Scientist: The target is an Sce7726 family protein from Vibrio: MSKSYNQNESDYKLLLIEHLLETSPNTPFATEVPFAFSKRRADLVIVETGCTHAIEIKSDVDNTYSLVEQLVDYQKSFNKVSVLISEKHIGILPNIPKNIGVLIYVNGKIRQRRKAKARRQLDKLIALDLLLTQDLSSLSTIKSNRVDMIKELAKKLTFSEVNELAYNSVSEKVIPVFTLFRKELGKKISAHDLEVLAMRTITAFL

The starting design is a 74-residue minibinder: MTPKERYKRLVEEAQEILREMMREKKLSKKQWEEHEQGIEDLEKLRKIVQATDDLKIYKEVAYMVKQILIRALR

A model of the two together, with the target as the first chain:
């Protein structure tokens, strides 16, 4: 048996993390980052200088039916968007918008096929959801609920101001998580290390 | 390493991140107070990990550790 296409999203995520630690060891990232009113989770988000970069993963076992729609949703919240695909999905490249970055897993390695192009005009309503409620409250005249605060701010703020706020909020969430991940990291990335790197919504109990 | 030991260490590493910032950085009065509060909140989580063997609670603690760090390091 010479080759198998049965690696799943978790396998690909580990490969991507290892790739990023090797090629960009000081660039912070986190996994499972909620966005779009927690209706979506980005597989991985990188904080680059002045720029957020989200990566969608399509492994050997994934289908690509909704990929372009998913990528459009990512573009509402993040400056750069890329997809990591299995080599079995290479045939979909013509369907992927040219501003979307492409990484390909082939022969045990991740290769950059195309660089993502940055966009600074995010969707104001969707991108403002990246902010913590306390930050929305400090900026808004409305104190009643989160959605109304976001709607008010989307009318008041420029695209440039929303972009800066979104970048700062993503950075403020990703950097501490990455710092904790790196502090515990040994020679191999464990299941615990992956749990530390993942953001997720949980019920409060404190 | 047991799950209890692993999650206690996670809490302790988060406390050390905040202590290192307090030792090495010029923090405002507000930042200093947020770091102190973060260390106290983390100590409550460490005690929760000590008091139970429930892995679901450990995973909730890990999420809360991250939230405390995010708040404190802003």
């Amino acid at each position: 048996m010479s080759k198998s296409y049965n690696q799943n999203e978790s396998d690909y995520k580990l490969l991507l993390i290892e790739h990023l630690l090797e090629t960009s060891p000081n660039t912070p990232f986190a996994t499972e980052v909620p966005f779009a009113f927690s209706k979506r989770r980005a597989d991985l988000v990188i904080v680059e200088t002045g720029c957020t970069h989200a990566i969608e993963i399509k492994s050997d076992v994934d289908n690509t039916y909704s990929l372009v729609e998913q990528l459009v949703d990512y573009q509402k919240s993040f400056n750069k968007v890329s997809v990591l695909i299995s080599e079995k999905h290479i045939g979909i490249l013509p369907n992927i918008p040219k501003n979307i970055g492409v990484l390909i897993y082939v022969n045990g390695k991740i290769r950059q096929r195309r660089k993502a192009k940055a966009r600074r005009q995010l969707d104001k309503l969707i991108a403002l959801d990246l902010l913590l409620t306390q930050d929305l409250s400090s900026l808004s005249t409305i104190k009643s609920n989160r959605v109304d605060m976001i709607k008010e701010l989307a009318k008041k703020l420029t695209f440039s101001e929303v972009n800066e706020l979104a970048y700062n909020s993503v950075s403020e969430k990703v950097i501490p998580v990455f710092t904790l991940f790196r502090k515990e990291l040994g020679k191999k990335i464990s299941a615990h290390d992956l749990e530390v790197l993942a953001m997720r919504t949980i019920t409060a109990f404190l | 390493m047991t799950p209890k030991e692993r999650y206690k260490r996670l809490v302790e590493e988060a406390q050390e991140i905040l202590r290192e910032m307090m030792r090495e950085k010029k923090l405002s009065k507000k930042q200093w107070e947020e770091h102190e509060q973060g260390i106290e909140d983390l100590e409550k989580l460490r005690k929760i990990v000590q008091a139970t063997d429930d892995l679901k609670i450990y995973k909730e603690v890990a999420y809360m550790v991250k939230q405390i760090l995010i708040r404190a390091l802003r």

Where do they meet?

Colleague: The structures and binding changes here are computed predictions, not observations. The binder's first helix lies against target Leu180, Lys183, Glu184 and His192. Its third helix meets target Pro176, Val177 and the stretch from Glu195 to Phe205, while its terminal Arg74 pairs with target Asp135 and Glu172.

Scientist: If we change binder leucine 73 to alanine, does it hold the target any differently?

Colleague: Yes, it is predicted to lose hold. Both side chains touch target Pro176 from the third helix, but with alanine, binder Ile70 loses that proline and Arg74 loses its salt bridge to target Glu172. Leucine's bulk may help seat this end of the helix, and it stays.

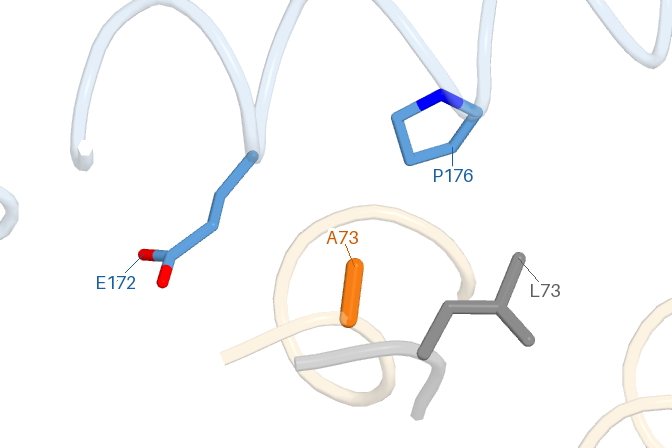
Leucine 73 to alanine near target Glu172 and Pro176, with the old side chain gray, the new one orange and target residues blue. The close-ups each come from a single predicted structure, whose polar contacts are dashed; some don't hold up in repeat predictions, and the text doesn't count them.

Scientist: With alanine 62 to leucine, would the binder lose grip?

Colleague: No, its predicted grip would tighten. In the third helix, alanine only grazes target Glu195, whereas leucine rests against Glu195 and Val196. The longer hydrophobic side chain probably fills spare room, although binder Tyr7 and Leu10 lose their respective packing against those residues. This candidate becomes the working design.

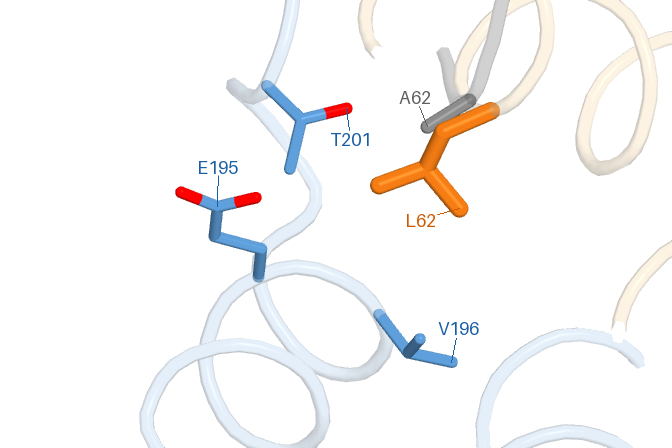
Alanine 62 to leucine beside target Glu195, Val196 and Thr201.

Scientist: True or false: isoleucine 17 to histidine with isoleucine 70 to tyrosine strengthens binding.

Colleague: False; predicted binding gets far weaker. Ile17, in the first helix, normally covers target Thr179, Leu180 and Lys183, while Ile70 meets target Lys173 and Pro176. More polar rings may suit these surfaces poorly, but the candidate cannot be placed reliably, and neither edit can be blamed alone.

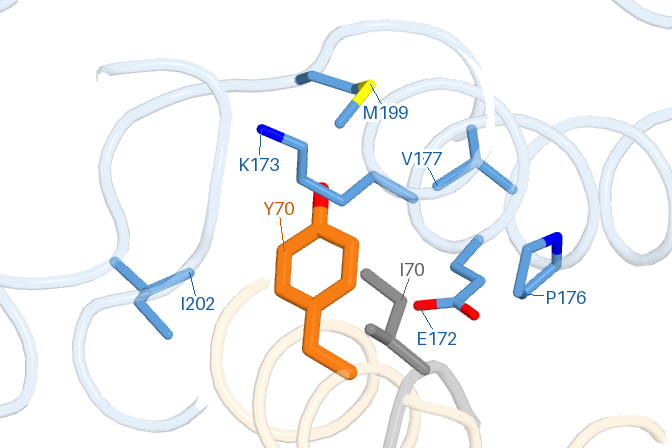
Isoleucine 70 to tyrosine with target Lys173, Pro176 and Val177.

Scientist: Is lysine 59 to glutamate with glutamate 60 to arginine a neutral change?

Colleague: Yes, about neutral in the prediction. Position 59 gives up a salt bridge to target Glu195, and its third-helix neighbor at 60 has no lasting contact before or after. That bridge seems dispensable. Neither edit is kept.

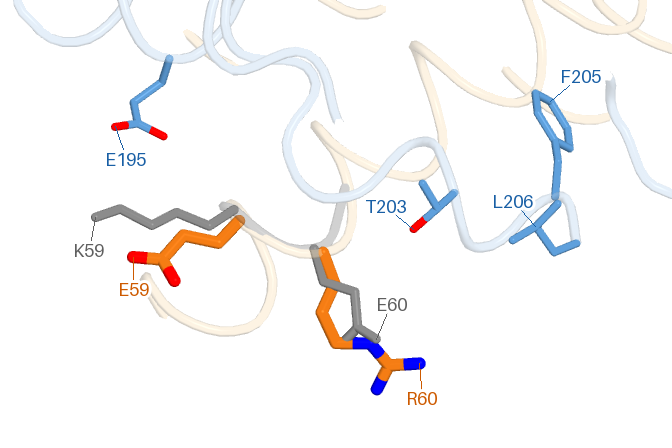
Lysine 59 to glutamate and glutamate 60 to arginine, with target Glu195 and Phe205.

Scientist: True or false: lysine 66 to phenylalanine would boost affinity.

Colleague: False; predicted affinity drops sharply. From the third helix, Lys66 lies against target Val177 and Val196 and hydrogen-bonds to target Thr201 and the backbone of Glu195, Val196 and Ala198. Phenylalanine's ring cannot donate those bonds, a likely cause, though its own placement is uncertain.

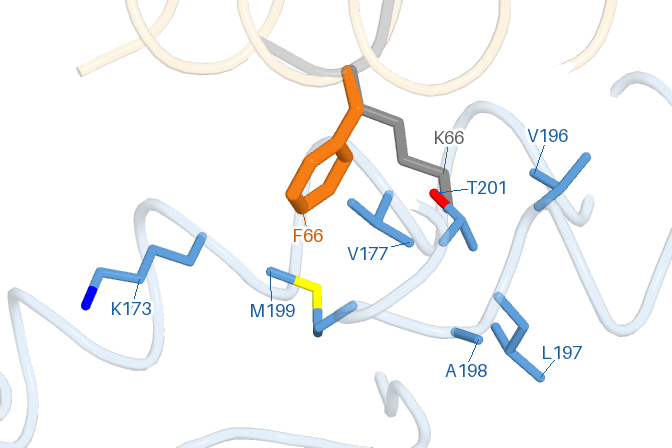
Lysine 66 to phenylalanine, laid onto the working design's pose, with target Val177, Val196 and Ala198.

Scientist: Would tyrosine 7 to serine with isoleucine 17 to tyrosine be a step backward?

Colleague: Yes, modelled binding worsens. In the first helix, Ser7 loses the contact tyrosine makes with target His192. Tyr17 reaches target Pro176 and hydrogen-bonds to Thr179, but leaves Leu180. Binder Lys59 also comes near the like-charged target Arg200. Lost packing or repulsion could each contribute.

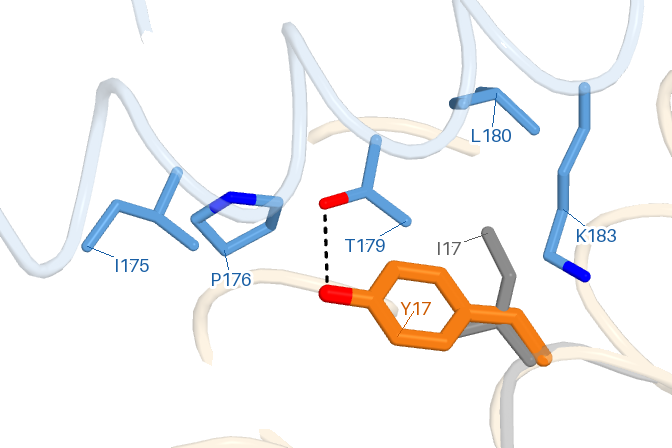
Isoleucine 17 to tyrosine with target Pro176, Thr179, Leu180 and Lys183.

Scientist: If we change arginine 6 to lysine and isoleucine 70 to lysine, does the binder hold on any differently?

Colleague: Yes, its predicted hold is much weaker, with no dependable bound arrangement. In the working design, first-helix Arg6 leans on target His192. Lysine preserves the charge there, but at 70 it puts charge where a hydrophobic side chain meets target Lys173 and Pro176. That looks more costly, though the edits are not separated.

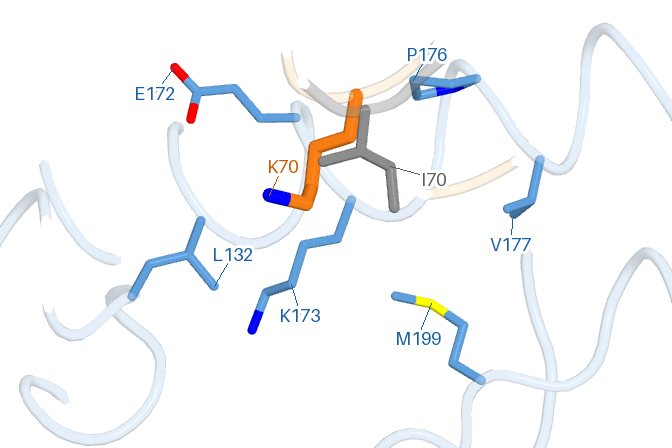
Isoleucine 70 to lysine with target Glu172, Lys173 and Pro176.

Scientist: With lysine 66 to leucine and isoleucine 70 to tryptophan, would it lose grip?

Colleague: Yes, its grip is expected to loosen greatly. Leucine cannot reproduce lysine's hydrogen bonds to the target backbone, and tryptophan may be too bulky beside target Pro176. Both are inferences from the old contacts, since the new ones are unresolved.

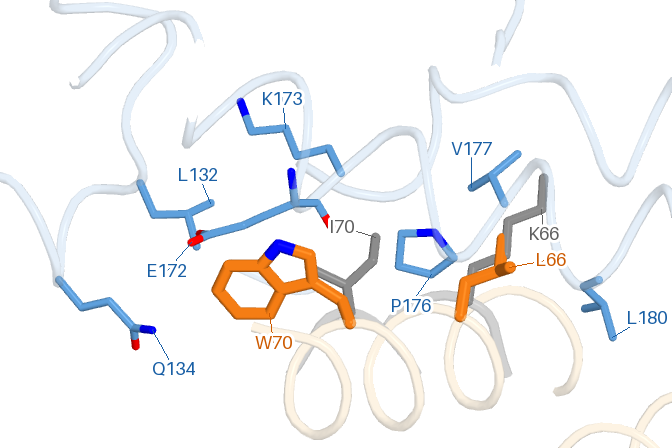
Lysine 66 to leucine and isoleucine 70 to tryptophan, with target Lys173, Pro176 and Val177.

Scientist: True or false: glutamate 60 to lysine strengthens binding.

Colleague: False; computed binding is essentially unchanged. Neither side chain steadily engages the target, which may be why reversing the charge matters so little. Glu60 stays.

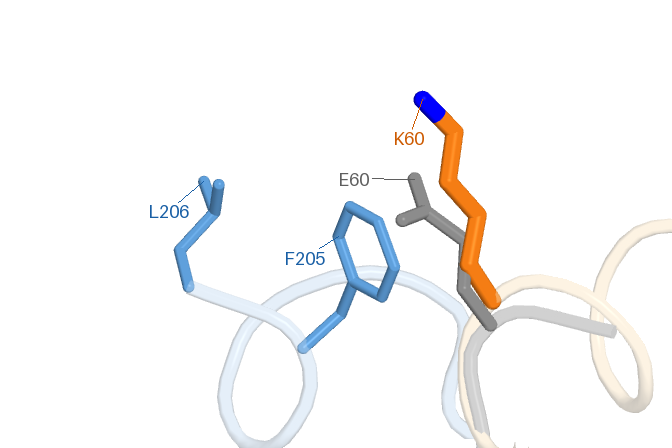
Glutamate 60 to lysine with target Phe205 and Leu206.

Scientist: Is lysine 66 to isoleucine neutral?

Colleague: No, it is predicted to be highly detrimental. Isoleucine still touches target Val177, but loses Val196 and all of lysine's hydrogen bonds. New contacts from binder Tyr63 to target Arg200 and Thr201, and from binder Ile70 to target Phe205, do not compensate. Hydrophobic packing apparently cannot replace lysine's amino group.

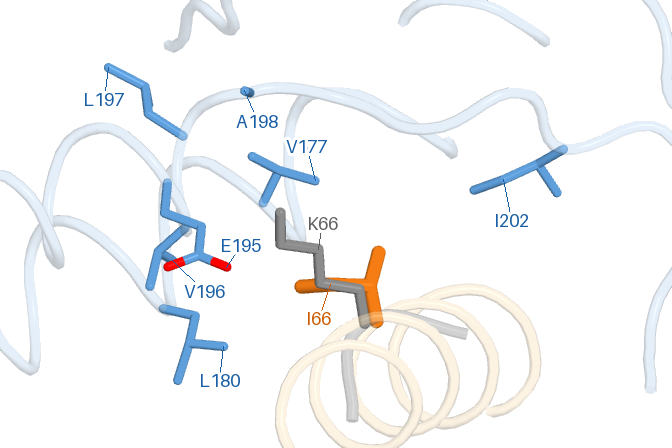
Lysine 66 to isoleucine with target Val177, Glu195, Val196 and Ala198.

Scientist: True or false: lysine 59 to arginine would boost affinity.

Colleague: False; predicted affinity stays about level. Arginine keeps the charge but only brushes target Glu195, again suggesting that lysine's salt bridge adds little. The working design keeps Lys59.

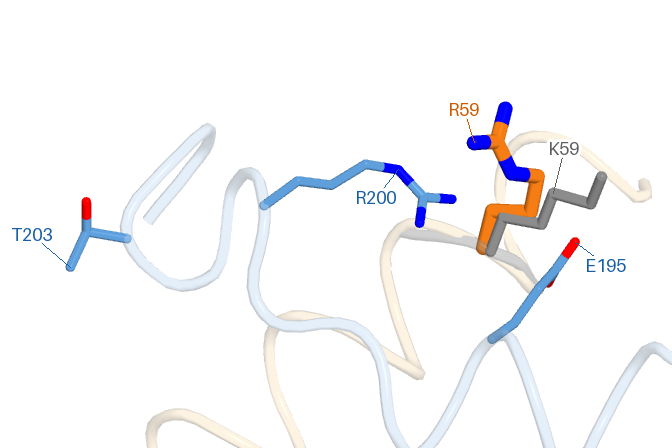
Lysine 59 to arginine with target Glu195, Arg200 and Thr203.

Scientist: Would arginine 6 to tyrosine with isoleucine 70 to glutamine be a step backward?

Colleague: Yes, predicted binding worsens greatly, and no trustworthy placement emerges. Tyrosine may fit target His192 less well than flexible arginine, or glutamine may be too polar for isoleucine's place against target Pro176. Their effects cannot be told apart.

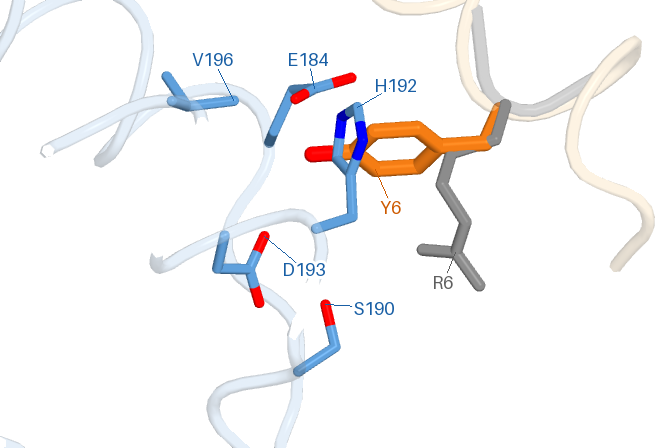
Arginine 6 to tyrosine, laid onto the working design's pose, with target Glu184, His192 and Asp193.

Scientist: If we change arginine 6 to lysine and lysine 66 to phenylalanine, does the hold change?

Colleague: Yes, the modelled hold is far weaker, and where the binder sits is unclear. Phe66 alone is already very damaging, so losing the bonds to the target backbone could suffice. That says little about whether Lys6 suits target His192.

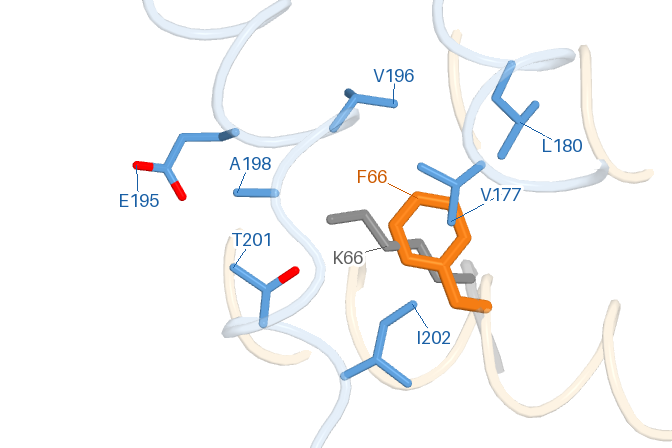
Lysine 66 to phenylalanine with target Val177, Glu195, Val196 and Thr201.

Scientist: With lysine 47 to asparagine and tyrosine 63 to threonine, would the binder lose grip?

Colleague: No, its computed grip would tighten. In the third helix, Tyr63 rests on target Ile202, whereas the smaller Thr63 sits against target Thr201 and hydrogen-bonds to it. Position 47, in the second helix, has no persistent target contact either way. Threonine's fit to this loop is the likelier cause, but it is not isolated. Both edits enter the working design.

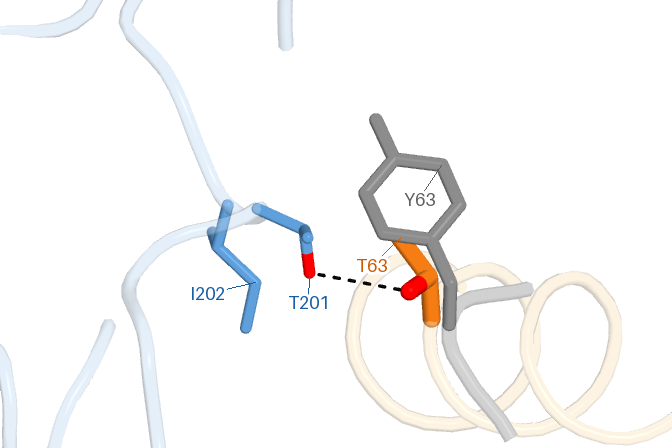
Tyrosine 63 to threonine beside target Thr201 and Ile202.

Scientist: True or false: glutamate 13 to asparagine with glutamate 16 to lysine strengthens binding.

Colleague: True, predicted binding improves. Both first-helix positions stay against target Lys183. Glu13 puts a negative charge beside target Glu184, whereas neutral Asn13 hydrogen-bonds to it, and binder Arg9 gains a salt bridge to the same glutamate. Relieved repulsion is plausible, though the gain belongs to the pair. Both are kept.

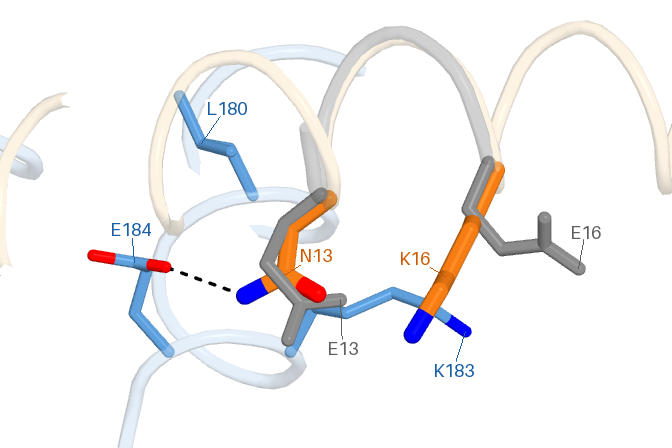
Glutamate 13 to asparagine and glutamate 16 to lysine, with target Leu180, Lys183 and Glu184.

Scientist: Which candidate is best overall?

Colleague: That last one, carrying Asn13, Lys16, Asn47, Leu62 and Thr63: MTPKERYKRLVENAQKILREMMREKKLSKKQWEEHEQGIEDLEKLRNIVQATDDLKIYKEVLTMVKQILIRALR

It is predicted to bind far better than the start, with a confidently modelled interface.

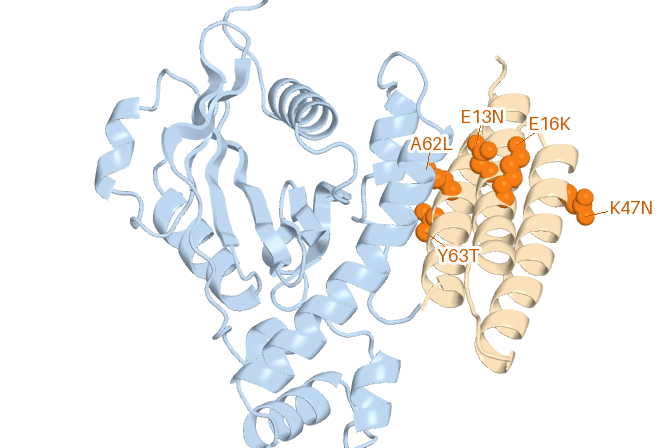
The final complex, with the target pale blue, the binder pale orange and side chains that differ from the start as orange spheres.

Scientist: So what does this target want from a binder?

Colleague: The predictions most clearly favor lysine at binder position 66, donating hydrogen bonds to the target backbone at Glu195, Val196 and Ala198. Around it they favor aliphatic side chains: Leu62 against target Val196, and Ile70 and Leu73 against target Pro176. Paired edits suggest a small hydrogen-bonding residue at 63 for target Thr201 and a neutral polar one at 13 for target Glu184, alongside Lys16. They also suggest keeping Tyr7 on target His192 and Ile17 on target Leu180. Charge at binder positions 59 and 60 seems to matter little.

The predictions disfavor hydrophobic replacements at 66 and shrinking 73 to alanine. Aromatic, polar or charged replacements at 70 also look risky, although each comes with a second edit.